An arginine, long and positively charged, stood out on the beta strands of the target, a TonB family protein from Bradyrhizobium. A nanobody was modeled against these strands and the helices beside them. All structures and binding effects described here were computed, and none was checked by experiment.

Target sequence: MSSFQGQMRRAVESALIYPASARATGQHGRARVTFDYLDGRVSGISLSQSSGSSVLDQAALATIRSAHYPPPPPEMSHRTLHLSIFVEFKGGT

Starting nanobody: EVQLVESGGGLVEAGGSLRLSCVASGLTFSDYDMAWFRQVPGQEREFVSHISTDGTSTYYADSVKGRFTISRDNAKNAMYLQMNELKPDDTAVYYCAARDPDGLFVDSPESMKFWGQGTQVTVSS

Here is the predicted structure of the unmutated complex.
Amino acid sequence: MSSFQGQMRRAVESALIYPASARATGQHGRARVTFDYLDGRVSGISLSQSSGSSVLDQAALATIRSAHYPPPPPEMSHRTLHLSIFVEFKGGT
Amino acid sequence: EVQLVESGGGLVEAGGSLRLSCVASGLTFSDYDMAWFRQVPGQEREFVSHISTDGTSTYYADSVKGRFTISRDNAKNAMYLQMNELKPDDTAVYYCAARDPDGLFVDSPESMKFWGQGTQVTVSS
Repeated sequence: MSSFQGQMRRAVESALIYPASARATGQHGRARVTFDYLDGRVSGISLSQSSGSSVLDQAALATIRSAHYPPPPPEMSHRTLHLSIFVEFKGGT
Repeated sequence: EVQLVESGGGLVEAGGSLRLSCVASGLTFSDYDMAWFRQVPGQEREFVSHISTDGTSTYYADSVKGRFTISRDNAKNAMYLQMNELKPDDTAVYYCAARDPDGLFVDSPESMKFWGQGTQVTVSS
């Protein structure tokens, strides 16, 4: 649970690219993305909560598609997991 | 204080229908994905259905798919479960739950932050 959850979040964070146009205009927020995970592969990727910015929402979907996910724990191997995670674009000066 | 209050349970004959309601207070309801779980004494809580914050993404356990419909009305701080074609195997205490914003799994009890007290559904032959 805790180790796999942390690995999943790290994988998503490592794939995140803040769109230059959103950064330049001060757009920030978080989008919730819901997806299926099976043995390191994801599918059924959909936006379940908008960030309020279409640019950030598309970046969030792309982040989930492109992340390099860990293998499942043994007890979750060969089972489809239904996952939901925030992809956060933190603002800055 | 966060409260989730279920209602609409009861006794119904097999093949019948019930509509459960869950009314929330003490939280910004539209910020939470919501779920229904059910539990038979002596068993773990079983996932029934899940709905995203805006209602556009739903999941169902295979055992209820096609018979149950989850919905929500954020203006009323309410979530609903329409249960059709009820079977004796649907007999359980039904719980509404609010999923932890940081919760990873949409269908696991450990991803839920707040729970209701439950409403009994009994399906007789």

Residues are numbered sequentially along each chain, without an antibody numbering scheme. The target's arginine, R32, formed a salt bridge with D33 in the nanobody's CDR1 loop. CDR2 lay against target T34, S48 and Q49. In CDR3, L104 and V106 made backbone hydrogen bonds with target S84 and H82, while L104 and F105 rested on nonpolar target residues including F4 and L83. Each variant was built on the current lead, the best design up to that point, and compared with it.

## Variant 1: positions 53, 99 and 101

T to Q at position 53, R to H at position 99 and P to M at position 101 were together predicted to leave binding about the same. In CDR2, Q53 traded a hydrogen bond to the target's S48 backbone for one to Q49. In CDR3, H99 removed a positive charge near target R32 but gave up a hydrogen bond to S84, and M101 lost the backbone bond to R32. Gains and losses may have canceled, and the starting design remained the lead.

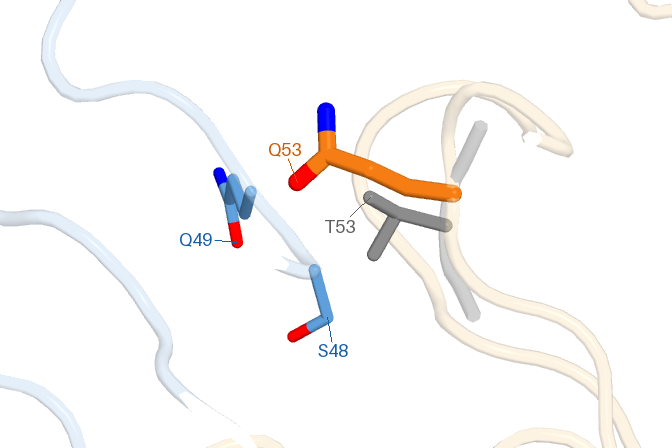
T to Q at position 53 near target S48 and Q49, with the old side chain in gray, the new one in orange and target residues in blue. Each close-up shows one of several predicted models, with close polar atoms joined by dashes; the text follows the consensus of the predictions, so the two can differ.

## Variant 2: position 99

R to L at position 99 was predicted to boost binding. The arginine had hydrogen-bonded to target S84, but it also held its charge close to that of R32. Leucine packed against R32 instead, and the nanobody's D100 gained a backbone hydrogen bond to the same residue. Replacing repulsion with packing probably outweighed the lost bond. This variant became the current lead.

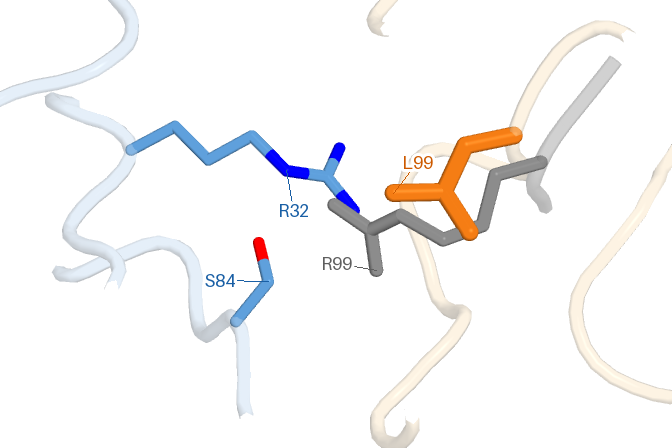
R to L at position 99, beside target R32 and S84.

## Variant 3: position 99

L to I at position 99 was expected to hurt binding. Isoleucine made no consistent contact with the target, and the bond from D100 to target R32 disappeared. The two side chains are isomers, but isoleucine branches closer to the backbone, which may have kept it from reaching R32. L99 stayed.

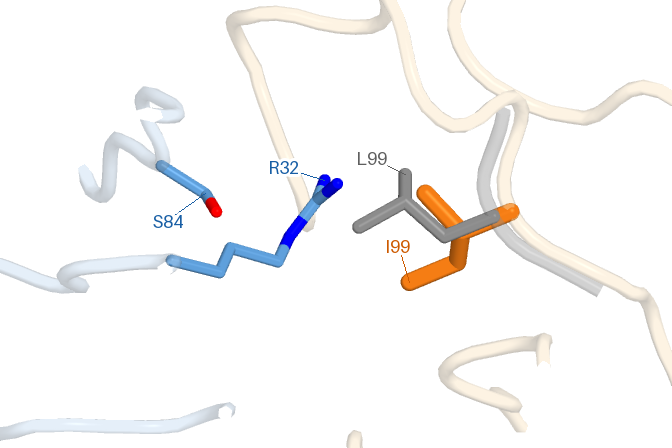
L to I at position 99, with target R32 and S84.

## Variant 4: position 103

The models predicted that G to N at position 103 would diminish binding. This CDR3 glycine had made a backbone hydrogen bond to target R32. Asparagine only grazed target Q5, R9 and S84, and both that bond and the one from D100 were lost. Glycine can adopt backbone angles that most residues find difficult, which may have mattered in this loop. It was retained.

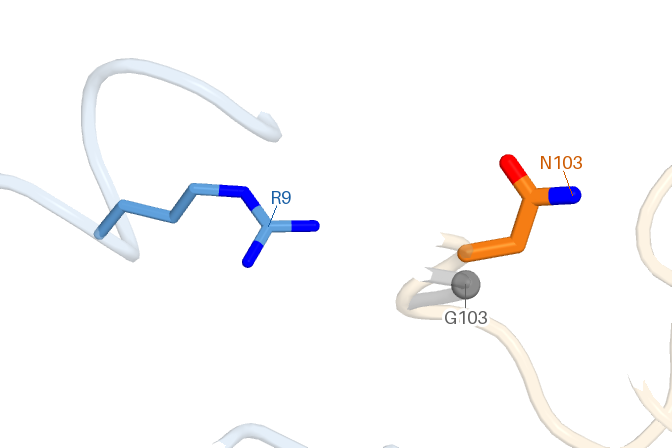
G to N at position 103, near target R9.

## Variant 5: position 52

S to Y at position 52 was predicted to diminish binding sharply. The small CDR2 serine had rested on target S48, whereas tyrosine touched both S48 and T34. The added contact did not explain the result, though the ring may have been too bulky for the space. The lead kept S52.

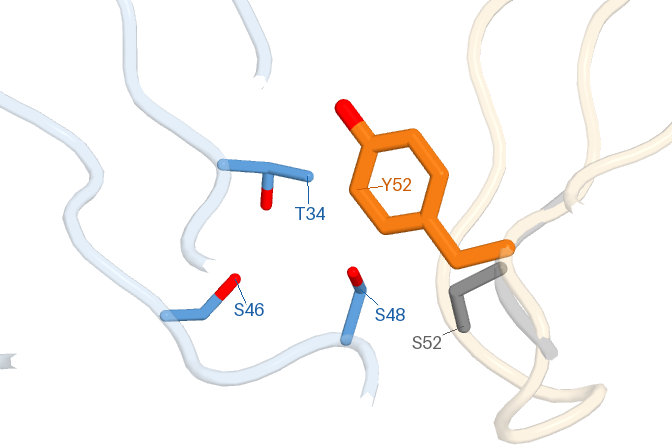
S to Y at position 52, facing target T34, S46 and S48.

## Variant 6: positions 53, 101 and 104

T to S at position 53, P to E at position 101 and L to I at position 104 were expected to make little difference to binding. S53 kept the bond to the target's S48 backbone but lost the packing on Q49. E101 added a salt bridge to target R30 and packed on F86, while I104 preserved leucine's contacts and also reached M8. The richer interface brought no overall gain, and none of the mutations was carried forward.

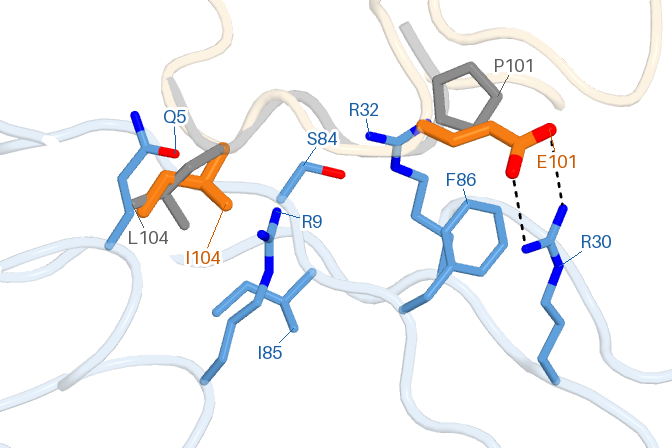
L to I at position 104 and P to E at position 101, among target Q5, R9, R30, R32, S84, I85 and F86.

## Variant 7: positions 31, 54 and 104

D to E at position 31, D to G at position 54 and L to N at position 104 were together expected to hurt binding badly. The complex could not be modeled with confidence, so no new contacts could be read. D31 in CDR1 and D54 in CDR2 had only brushed the target, while L104 had packed on its Q5, L83 and I85. A polar amide in that largely nonpolar spot was a plausible cause, though it was not tested alone. The lead was unchanged.

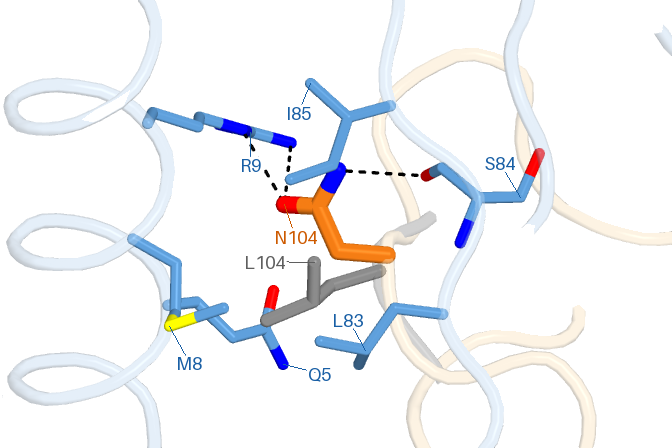
L to N at position 104, with target Q5, M8, R9, L83, S84 and I85.

## Variant 8: positions 52, 103 and 105

Combining S to N at position 52, G to T at position 103 and F to L at position 105 was predicted to diminish binding. N52 added a hydrogen bond to the target's L47 backbone. However, T103 lost the backbone bond to R32, as did D100, echoing the earlier replacement of this glycine. L105 picked up target L81 but lacked the aromatic ring's contacts with F4 and M76. All three mutations were set aside.

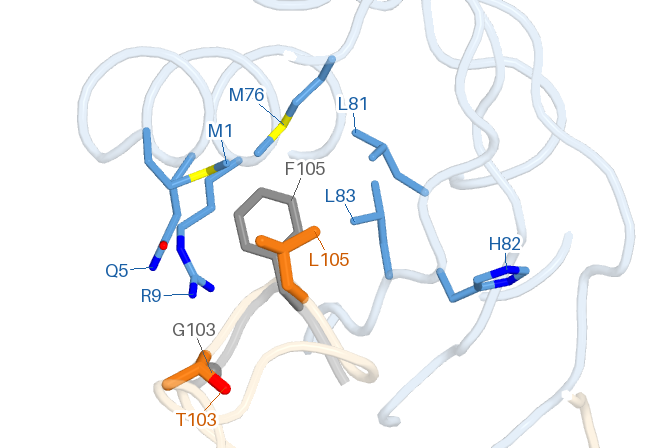
F to L at position 105 and G to T at position 103, near target M1, Q5, R9, M76, L81, H82 and L83.

## Variant 9: positions 54, 104 and 107

D to S at position 54, L to M at position 104 and D to E at position 107 were expected to help binding. M104 kept leucine's packing and its backbone bond to target S84, and extended to M8 and R9 on the helix. E107 in CDR3 packed on target H82, which the shorter aspartate had hardly reached, while S54 made no lasting contact. Longer, flexible side chains may have filled the interface better, although no single mutation could be credited. All three entered the current lead.

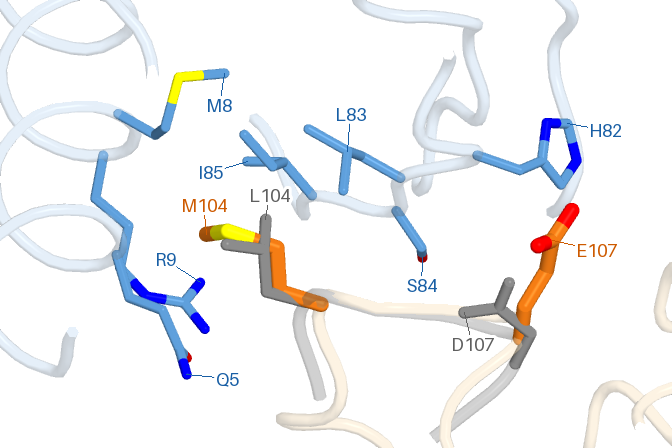
L to M at position 104 and D to E at position 107, against target Q5, M8, R9, H82, L83, S84 and I85.

## Variant 10: positions 52, 53 and 105

Binding was predicted to diminish with S to G at position 52, T to I at position 53 and F to L at position 105. G52 all but lost contact with target S48, though I53 still bonded to that residue's backbone and packed on Q49. L105 touched target L81 and L83 but gave up F4, Q5 and M76. As in variant 8, leucine failed to span the patch covered by phenylalanine, which may have contributed. The lead stood.

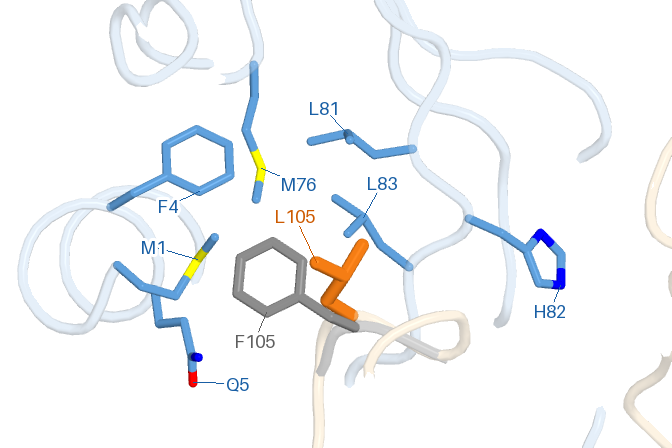
F to L at position 105, with target M1, F4, Q5, M76, L81, H82 and L83.

## Variant 11: position 108

S to Y at position 108 was expected to hurt binding. This CDR3 serine had no regular partner on the target, while tyrosine packed on M76. An aromatic ring against methionine is often favorable, so the contacts left the outcome unexplained. The mutation was not adopted here.

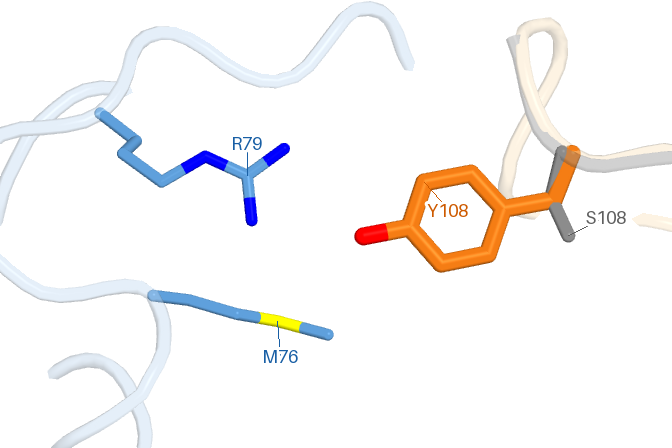
S to Y at position 108, near target M76 and R79.

## Variant 12: position 106

V to P at position 106 was predicted to diminish binding. Proline still packed on target H82, L83 and S84, but valine's backbone hydrogen bond with H82 was gone. Proline has no backbone NH to donate, which probably disrupted the pairing of CDR3 with the target strand. The nanobody's M104 and F105 also lost some packing, and V106 was kept.

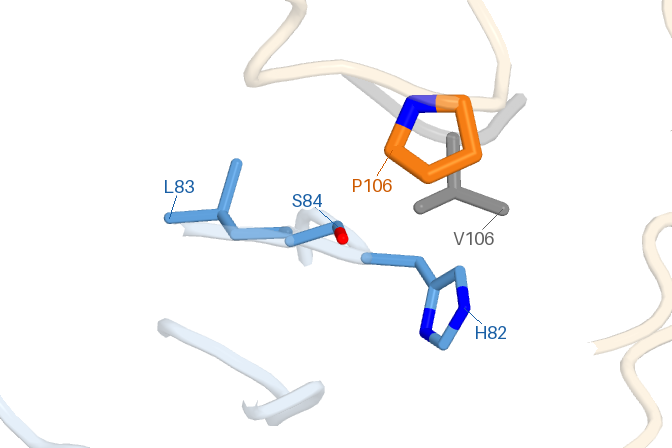
V to P at position 106, along target H82, L83 and S84.

## Variant 13: positions 57, 108 and 113

S to T at position 57, S to Y at position 108 and K to G at position 113 were together predicted to boost binding. In CDR2, T57 exchanged serine's hydrogen bond to target S46 for a bond and packing with T34. Y108 now reached target M1 and L81 as well as M76, while position 113 in CDR3 had no stable contact before or after. The nanobody's D31 and D33 gained salt bridges to target R30 and R32, respectively, as D100 and P101 lost their backbone bonds to R32.

Because Y108 alone had been unfavorable, the gain seemed to depend on one or both accompanying mutations, perhaps through a small shift in how the nanobody sat. This variant became the current lead.

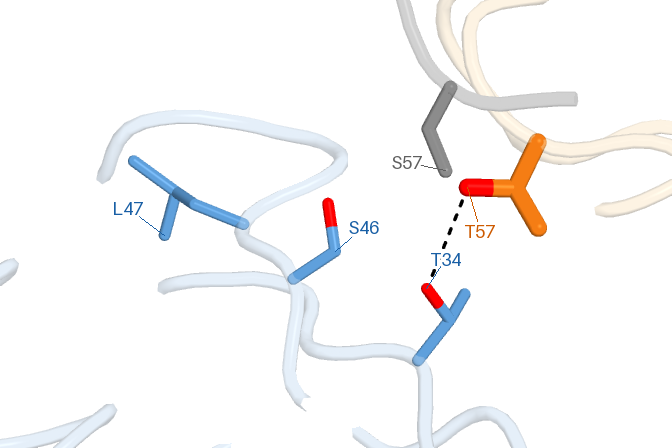
S to T at position 57, beside target T34, S46 and L47.

## Variant 14: position 99

L to M at position 99 was expected to help binding. In the current lead, leucine made only glancing contact with target R32 and S84. Methionine packed on S84, although the nanobody's D31 and E107 lost hydrogen bonds to target Q49 and H82. An unbranched, uncharged side chain probably reached the strand more easily without restoring the repulsion from R32. M99 was carried forward.

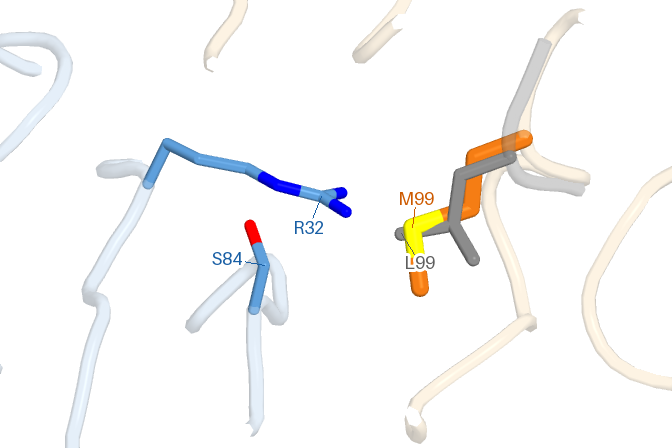
L to M at position 99, next to target R32 and S84.

## Variant 15: positions 33, 59 and 104

D to E at position 33, Y to R at position 59 and M to T at position 104 were predicted to diminish binding greatly. E33 kept the salt bridge to target R32, and R59 in CDR2 added one to D36. T104 hydrogen-bonded to target Q5 and R9 but no longer packed on M8 or R9, while the nanobody's T53, S54 and T57 all lost contacts. Polar groups must shed water to pair up, so the new bonds may not have repaid the lost packing. The lead did not change.

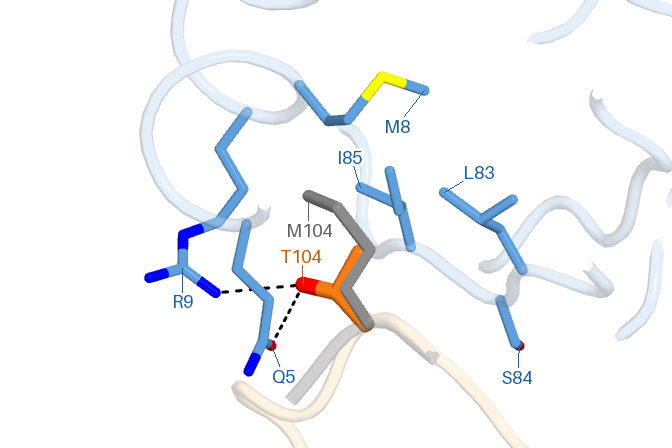
M to T at position 104, among target Q5, M8, R9, L83, S84 and I85.

## Variant 16: positions 31, 52 and 59

D to Q at position 31, S to L at position 52 and Y to N at position 59 were expected to hurt binding severely. Q31, like the aspartate, scarcely met the target, and N59 kept contact with target H82 while adding a hydrogen bond. L52 pressed on target T34 and S48, as tyrosine had, and the hydrogen bonds of the nanobody's D33, T53 and S54 shifted or vanished. Crowding at position 52 was again a possible cause, though the mutations were not separated. None was kept.

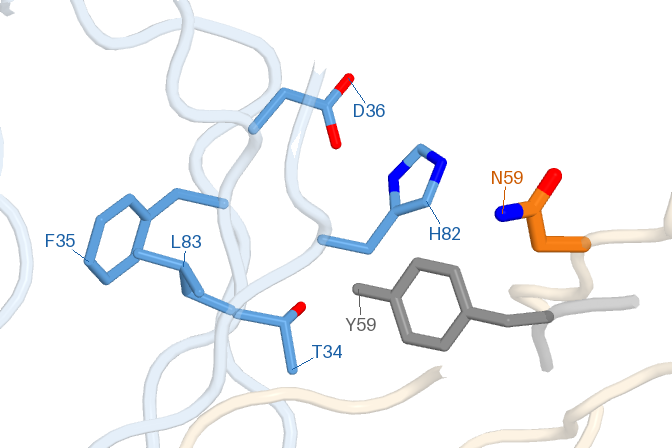
Y to N at position 59, near target T34, F35, D36, H82 and L83.

## The final design

Variant 14 was the best design overall, with a confidently modeled interface and predicted binding far better than that of the starting nanobody. It differed from the start by carrying S54, T57, M99, M104, E107, Y108 and G113.

Final nanobody: EVQLVESGGGLVEAGGSLRLSCVASGLTFSDYDMAWFRQVPGQEREFVSHISTSGTTTYYADSVKGRFTISRDNAKNAMYLQMNELKPDDTAVYYCAAMDPDGMFVEYPESMGFWGQGTQVTVSS

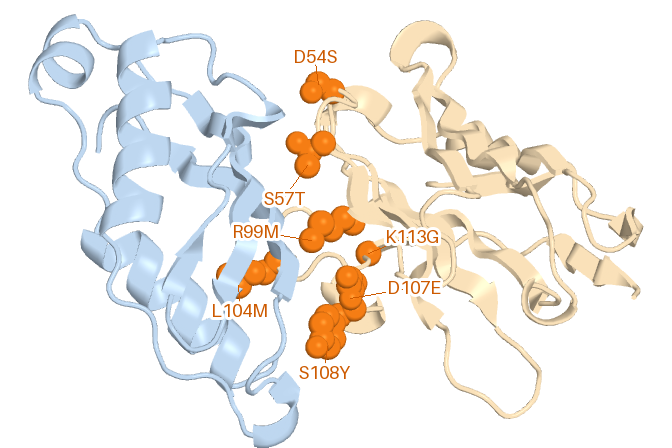
The final complex, with the target in pale blue, the nanobody in pale orange and side chains that differ from the start as orange spheres.

## What the target wanted from a binder

The predictions favored a CDR3 that paired with the target strand at S84 and H82 through the backbones of nanobody positions 104 and 106. They favored a sizable nonpolar side chain at 104, with methionine reaching from target L83 and I85 to the helix, and phenylalanine at 105 against target F4 and L83. E107 on target H82 and Y108 on M76 and L81 completed this surface, though each succeeded only alongside other mutations.

Near target R32, the favored arrangement was the acidic D33 and an uncharged side chain at 99 with enough reach, preferably methionine. In CDR2, the small polar T53, S54 and T57 met target Q49, S48 and T34, while Y59 lay on H82 and serine remained the best choice tried at 52.

The predictions argued against arginine or isoleucine at 99, bulk at 52, replacing G103 and proline at 106. Small polar residues at 104 and leucine at 105 also looked unfavorable, although they were tried only in combinations. Extra salt bridges and hydrogen bonds did not reliably improve predicted binding, and the favored designs preserved the backbone pairing and the nonpolar packing around it.